Antibody Fv designs against a bacterial VapC family toxin

A tryptophan in a loop is the most distinctive residue of this site on the target, a VapC family toxin from a bacterial type II toxin-antitoxin system. The rest of the site is largely helical and mixes leucines, phenylalanines and prolines with polar and basic residues. Every structure and binding outcome described here was computed, not measured.

Target sequence: MKYLVDTNVCIFLMKNTYPAMTRRFLSMDPSDFYISSVTLYELEYGAEKSKWGERNRNNLMLFLSPFSIIPFDSNDAYYAGKIRNYLEEKGTLIGPYDIQIAAQGLARNMVVLTHNVDEFKRVPDLKTEDWVA

Starting Fv: VH: DVQLQESGPSLVKPSQTLSLTCSVTGDSVTSYDWSWIRKFPGNRLEYMGYVDSDGDTNYNPSLKSRISITRDTSKNQYYLDLNSVTTEDTATYYCANFWGDYWGQGTLVTVSA VL: DIVLTQSPATLSVTPGNSVSLSCRASQSIGANLHWYQQKSHESPRLLIKAASELMSGIPSRFSGSGSGTDFTLSINSVETEDFGMYFCQQNYFMLVTFGGGTKLEIK

Numbering is sequential along each chain, with binder residues labelled VH or VL. In the starting model, VH met target K15, W52, R55, N59 and L62. VL lay across a mostly nonpolar patch around target L26, F63 and P66, and hydrogen-bonded to target S65. Each design was made from the best design so far and compared with it.

1. VH S31→G, in CDR-H1, was predicted to have a neutral influence on binding. The serine had packed on target W52 and made backbone hydrogen bonds to W52 and R55. Glycine kept only the bond to W52, while VH N58 gained packing and a hydrogen bond with target N16. Either the serine added little or the new contact made up for it. The starting design stayed in place.

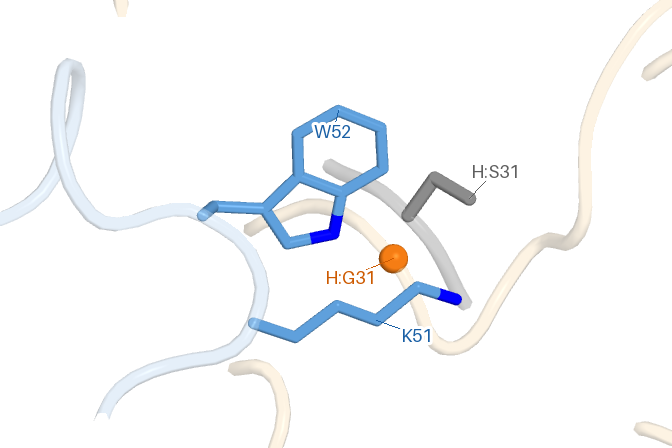
VH S31→G near target K51 and W52, with the old side chain in gray, the new one in orange and target residues in blue. Only one of the repeated predictions is pictured each time, with dashes for its possible hydrogen bonds; the text follows the consensus of the predictions, so the two can differ.

2. The VL Y92→F variant, altered in CDR-L3, was modelled as about as good a binder as the starting design. Phenylalanine packed on target L26 and P66 just as tyrosine had, which suggests that the ring mattered here and the hydroxyl did not. Elsewhere, VH N58 gained contact with target N16 and VH S31 lost its backbone bond to target W52. The mutation was not kept.

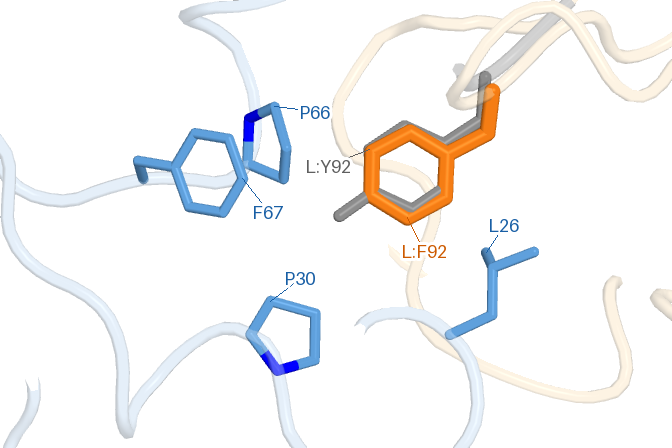
VL Y92→F with target L26, P30, P66 and F67.

3. Incorporating VL N32→R/L95→R was predicted to reduce affinity sharply. In CDR-L1, N32 had packed on target L62 and hydrogen-bonded to its backbone and to target S65. In CDR-L3, L95 had rested on target L26. The variant could not be placed on the target with confidence, so its contacts were unknown. Long, charged side chains plausibly suited these leucine surfaces poorly, but neither arginine was tested alone. Both were dropped.

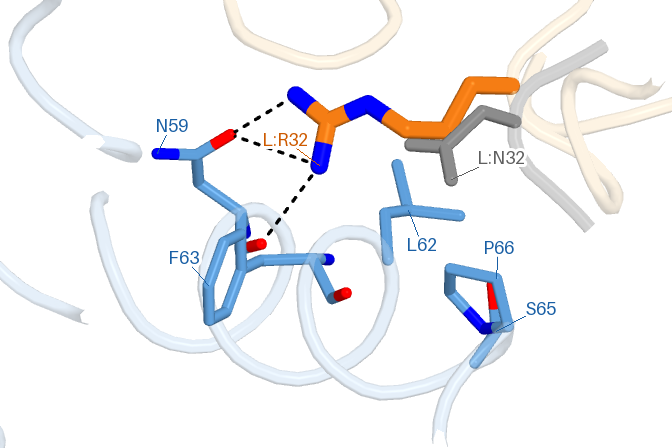
VL N32→R with target N59, L62, F63, S65 and P66.

4. VH D52→E/VL G30→D strongly disfavored binding in the prediction. VH D52, in CDR-H2, had formed a salt bridge with target K15, and VL G30, in CDR-L1, had only grazed target S65 and P66. No reliable complex emerged. Glutamate keeps the charge but reaches farther, while replacing glycine with aspartate adds charge and restricts the backbone. Either could have upset the fit, and the starting design remained the best so far.

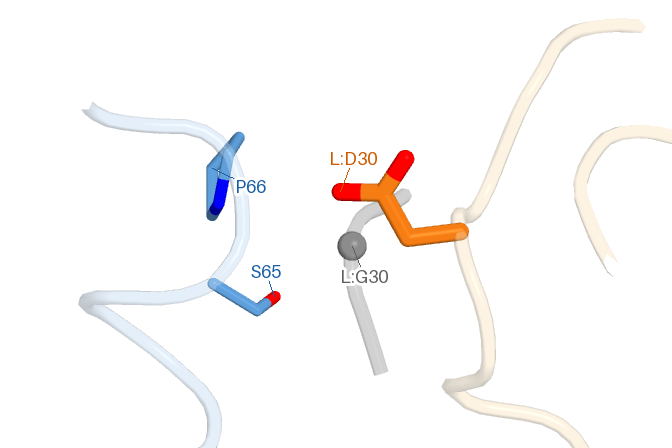
VL G30→D beside target S65 and P66.

5. The VH S53→V variant, altered in CDR-H2, was a better predicted binder than the starting design. Serine had packed on target W52, whereas valine only brushed target R55. VH S31 also lost its backbone bond to target W52, and VL L95 its packing on target L26. These contacts did not explain the gain, although a small nonpolar group is a reasonable neighbour for an indole ring and the aliphatic stem of an arginine. This became the best design so far.

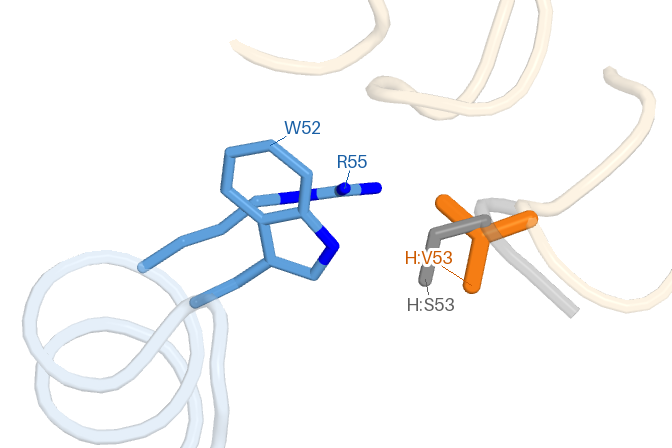
VH S53→V with target W52 and R55.

6. Introducing VH W99→D/VL H34→F was expected to lower affinity. VH W99, in CDR-H3, had packed on target N59 and L62, but aspartate made only glancing contact with target R55 and N59. In CDR-L1, VL F34 packed on target L62, which histidine had hardly reached. VH D33 lost its salt bridge with target R55, while VH Y32, D52 and N58 gained contacts with target R55, K15 and N16, respectively. Losing the large ring over L62 may have outweighed these gains, though the two mutations were not separated. Neither was kept.

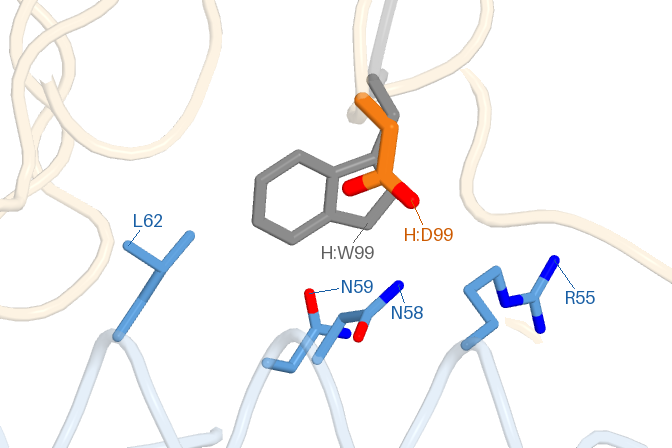
VH W99→D with target R55, N58, N59 and L62.

7. VL Y92→W/F93→L, both in CDR-L3, favored binding in the model. Tyrosine had covered target L26 and P66. Tryptophan also reached target P30, F63 and F67 and hydrogen-bonded to the F63 backbone. Leucine kept the phenylalanine's packing on target T22, L26 and F63 but gave up L13, F25 and F67. VL L95 gained packing on target T22 and L26, and VH N58 on target N16. The pair seemed to share out the nonpolar patch more effectively, perhaps with the smaller residue making room for the larger. Both mutations were carried forward alongside VH V53.

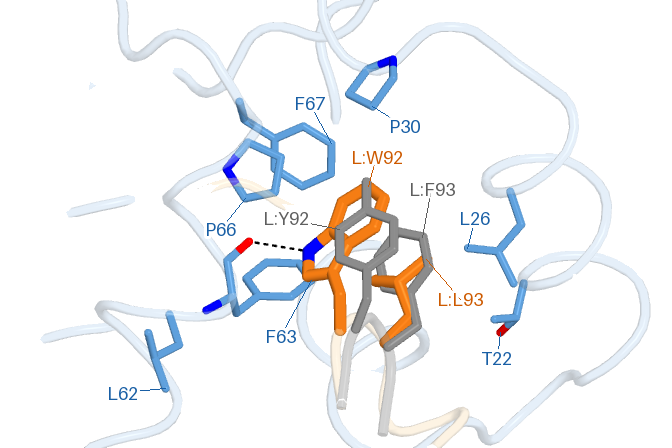
VL Y92→W/F93→L with target T22, L26, P30, L62, F63, P66 and F67.

8. The VH Y32→V/VL L93→G variant was computed to be a far worse binder than the best design so far. VH Y32, in CDR-H1, had no consistent target contact by then, whereas VL L93 sat against target T22, L26 and F63. The variant had no trustworthy bound structure. Stripping a side chain from the nonpolar patch was the likelier cause, since glycine would leave a gap and loosen the loop, but an effect of the valine could not be excluded. Both were discarded.

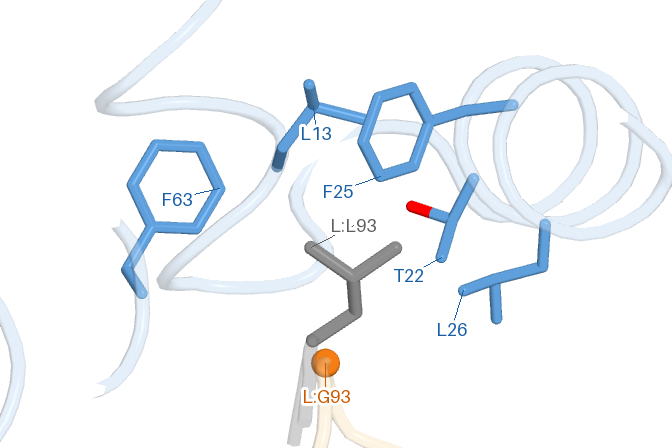
VL L93→G with target L13, T22, F25, L26 and F63.

9. Incorporating VH Y32→R/VL I29→V was predicted to leave affinity about the same. Neither tyrosine nor arginine at VH 32 held a lasting contact with the target. At VL 29, in CDR-L1, valine skimmed target S65 and P66 as isoleucine had. Both positions appeared peripheral, which added some weight to VL L93→G as the cause of the loss in design 8. Design 7 remained the best so far.

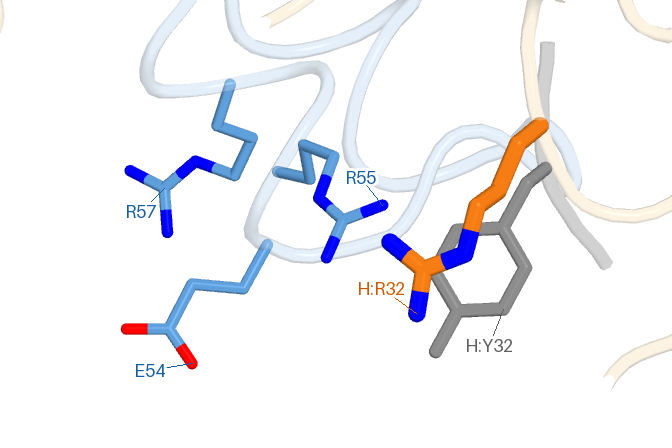
VH Y32→R near target E54, R55 and R57.

10. VL I29→V/A31→I/N32→A, all within CDR-L1, was predicted to favor binding. V29 again made only light contact with target S65 and P66. I31 retained the alanine's backbone hydrogen bond to target S65 and added packing on target M61, L62 and S65. A32 gave up the asparagine's hydrogen bonds but still packed on target L62, and VL L95 lost its packing on target T22. Because I29→V had been part of a neutral pair, the gain probably came from positions 31 and 32, where nonpolar side chains now met a methionine and a leucine. All three mutations were carried forward.

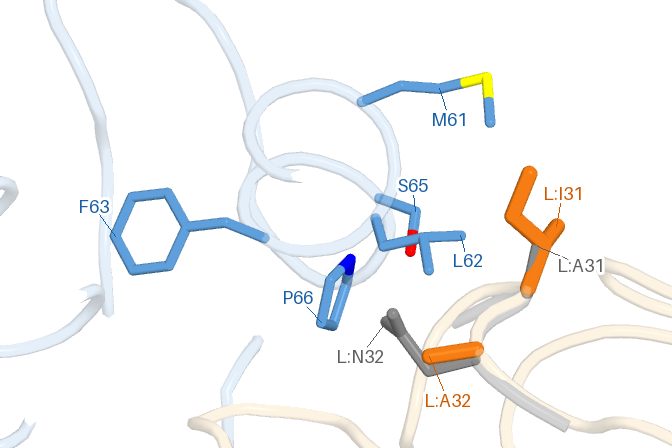
VL A31→I/N32→A with target M61, L62, F63, S65 and P66.

11. The VH T30→L/VL V29→T/A32→R variant was a much poorer predicted binder than the best design so far. VH T30, in CDR-H1, had been at the fringe of target W52, and VL V29 at the fringe of target S65 and P66, while VL A32 had packed on target L62. No binding mode could be assigned with confidence. As in design 3, arginine at VL 32 accompanied a large loss, suggesting little room for bulk or charge there, although other mutations came with it both times. None of the three was kept.

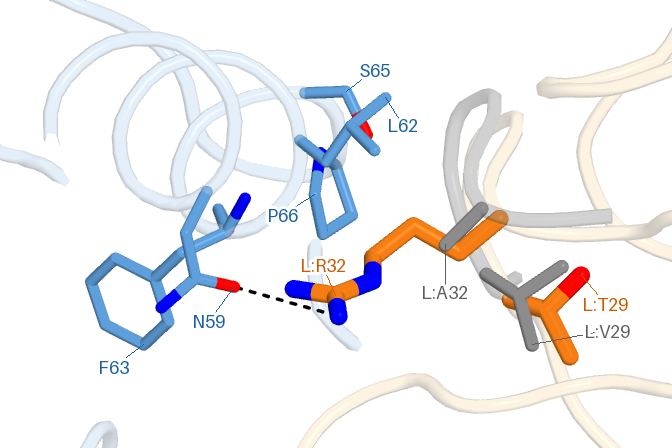
VL V29→T/A32→R with target N59, L62, F63, S65 and P66.

12. Introducing VH S31→N was not expected to alter affinity appreciably. In this background serine made only marginal contact with target W52, and asparagine did the same. Together with the glycine of design 1, this suggested that the position tolerated small or polar residues without profiting from them. Design 10 stayed the best so far.

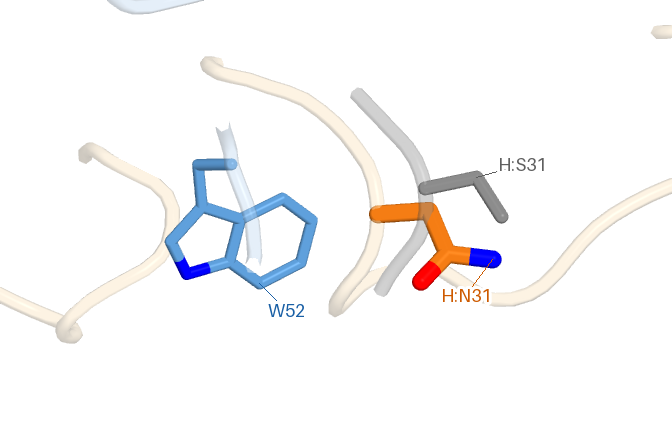
VH S31→N beside target W52.

13. VH D52→N/VL S28→D disfavored binding in the model. VH D52 now lay only loosely against target R55, as did its replacement. In CDR-L1, VL D28 packed on target P30 and P66, which serine had just grazed, and VL I31 lost its packing on target L62. Prolines offer a carboxylate no hydrogen-bond donor, so the closer contact may have been costly. Removing a negative charge near target R55 could also have contributed. The pair was set aside.

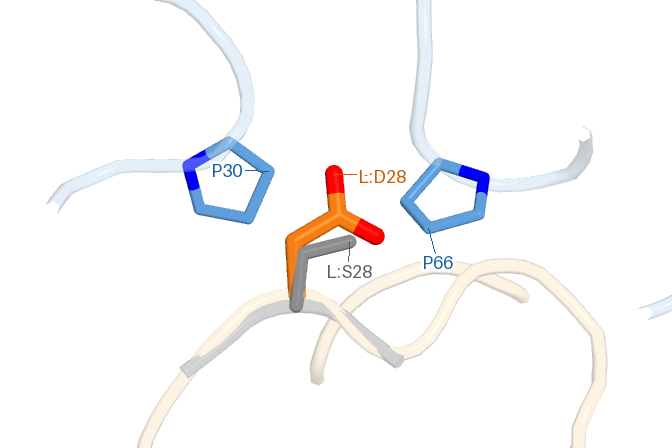
VL S28→D with target P30 and P66.

14. The VH V53→I/VL I31→K/L93→F variant was modelled as a far worse binder than the best design so far. VH V53 had packed on target W52 and R55 in this background, but isoleucine kept only R55. VL K31 held the backbone bond to target S65 but lost the packing on target M61, L62 and S65. VL F93 added target L13 and F25 to the leucine's contacts, while framework residue VL I2 lost its packing on target L26. Losing nonpolar cover at VL 31 was a plausible cause, and phenylalanine may have fitted less well beside VL W92, but no mutation was isolated. None was kept.

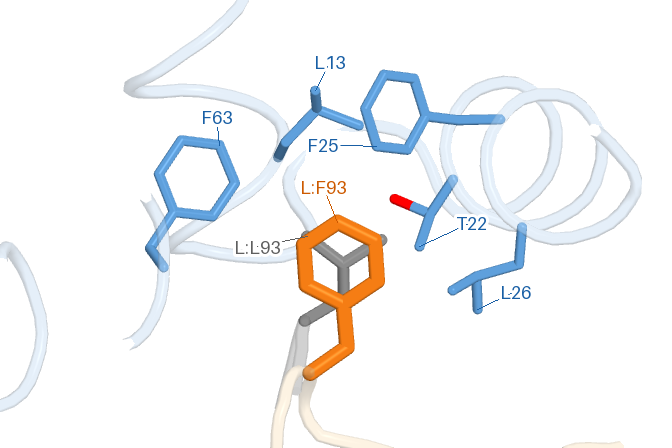
VL L93→F with target L13, T22, F25, L26 and F63.

The best design overall was design 10, carrying VH S53→V and VL I29→V/A31→I/N32→A/Y92→W/F93→L. It was predicted to bind far better than the starting Fv, although confidence in its modelled interface was only moderate.

Final Fv: VH: DVQLQESGPSLVKPSQTLSLTCSVTGDSVTSYDWSWIRKFPGNRLEYMGYVDVDGDTNYNPSLKSRISITRDTSKNQYYLDLNSVTTEDTATYYCANFWGDYWGQGTLVTVSA VL: DIVLTQSPATLSVTPGNSVSLSCRASQSVGIALHWYQQKSHESPRLLIKAASELMSGIPSRFSGSGSGTDFTLSINSVETEDFGMYFCQQNWLMLVTFGGGTKLEIK

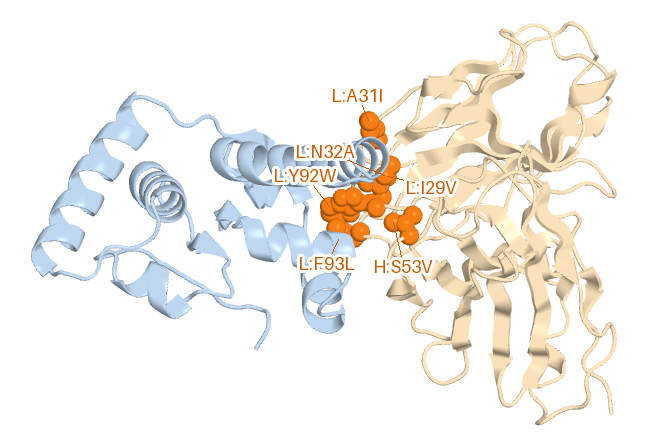
The whole final complex, with the target in pale blue, the binder in pale orange and side chains that differ from the start as orange spheres.

For this target, the predictions favor close nonpolar packing, carried mainly by VL. In CDR-L3, they favor tryptophan at VL 92, spanning target L26, P30, F63, P66 and F67, paired with leucine at VL 93 against target T22, L26 and F63. VL I2, Q27 and L95 complete the cover of target L26. In CDR-L1, they favor isoleucine at VL 31 with alanine at VL 32, covering target M61 and L62 while a backbone hydrogen bond holds target S65.

On the VH side, the favored arrangement has valine at 53 beside target W52 and R55, and the large ring of W99 on target L62. Polar contacts come from VH D33, salt-bridged to target R55, and VH N58, hydrogen-bonded to target N16, though neither position was mutated. VH 31 and 32 appear to offer little gain.

The predictions argue against charged side chains at VL 28, 30, 31, 32 and 95 or VH 99, against glycine at VL 93, and for caution in replacing VH D52. Each of these warnings rests on designs with several mutations, so the firmer lesson is the shared pattern: keep the target's nonpolar patch covered and keep charge away from it.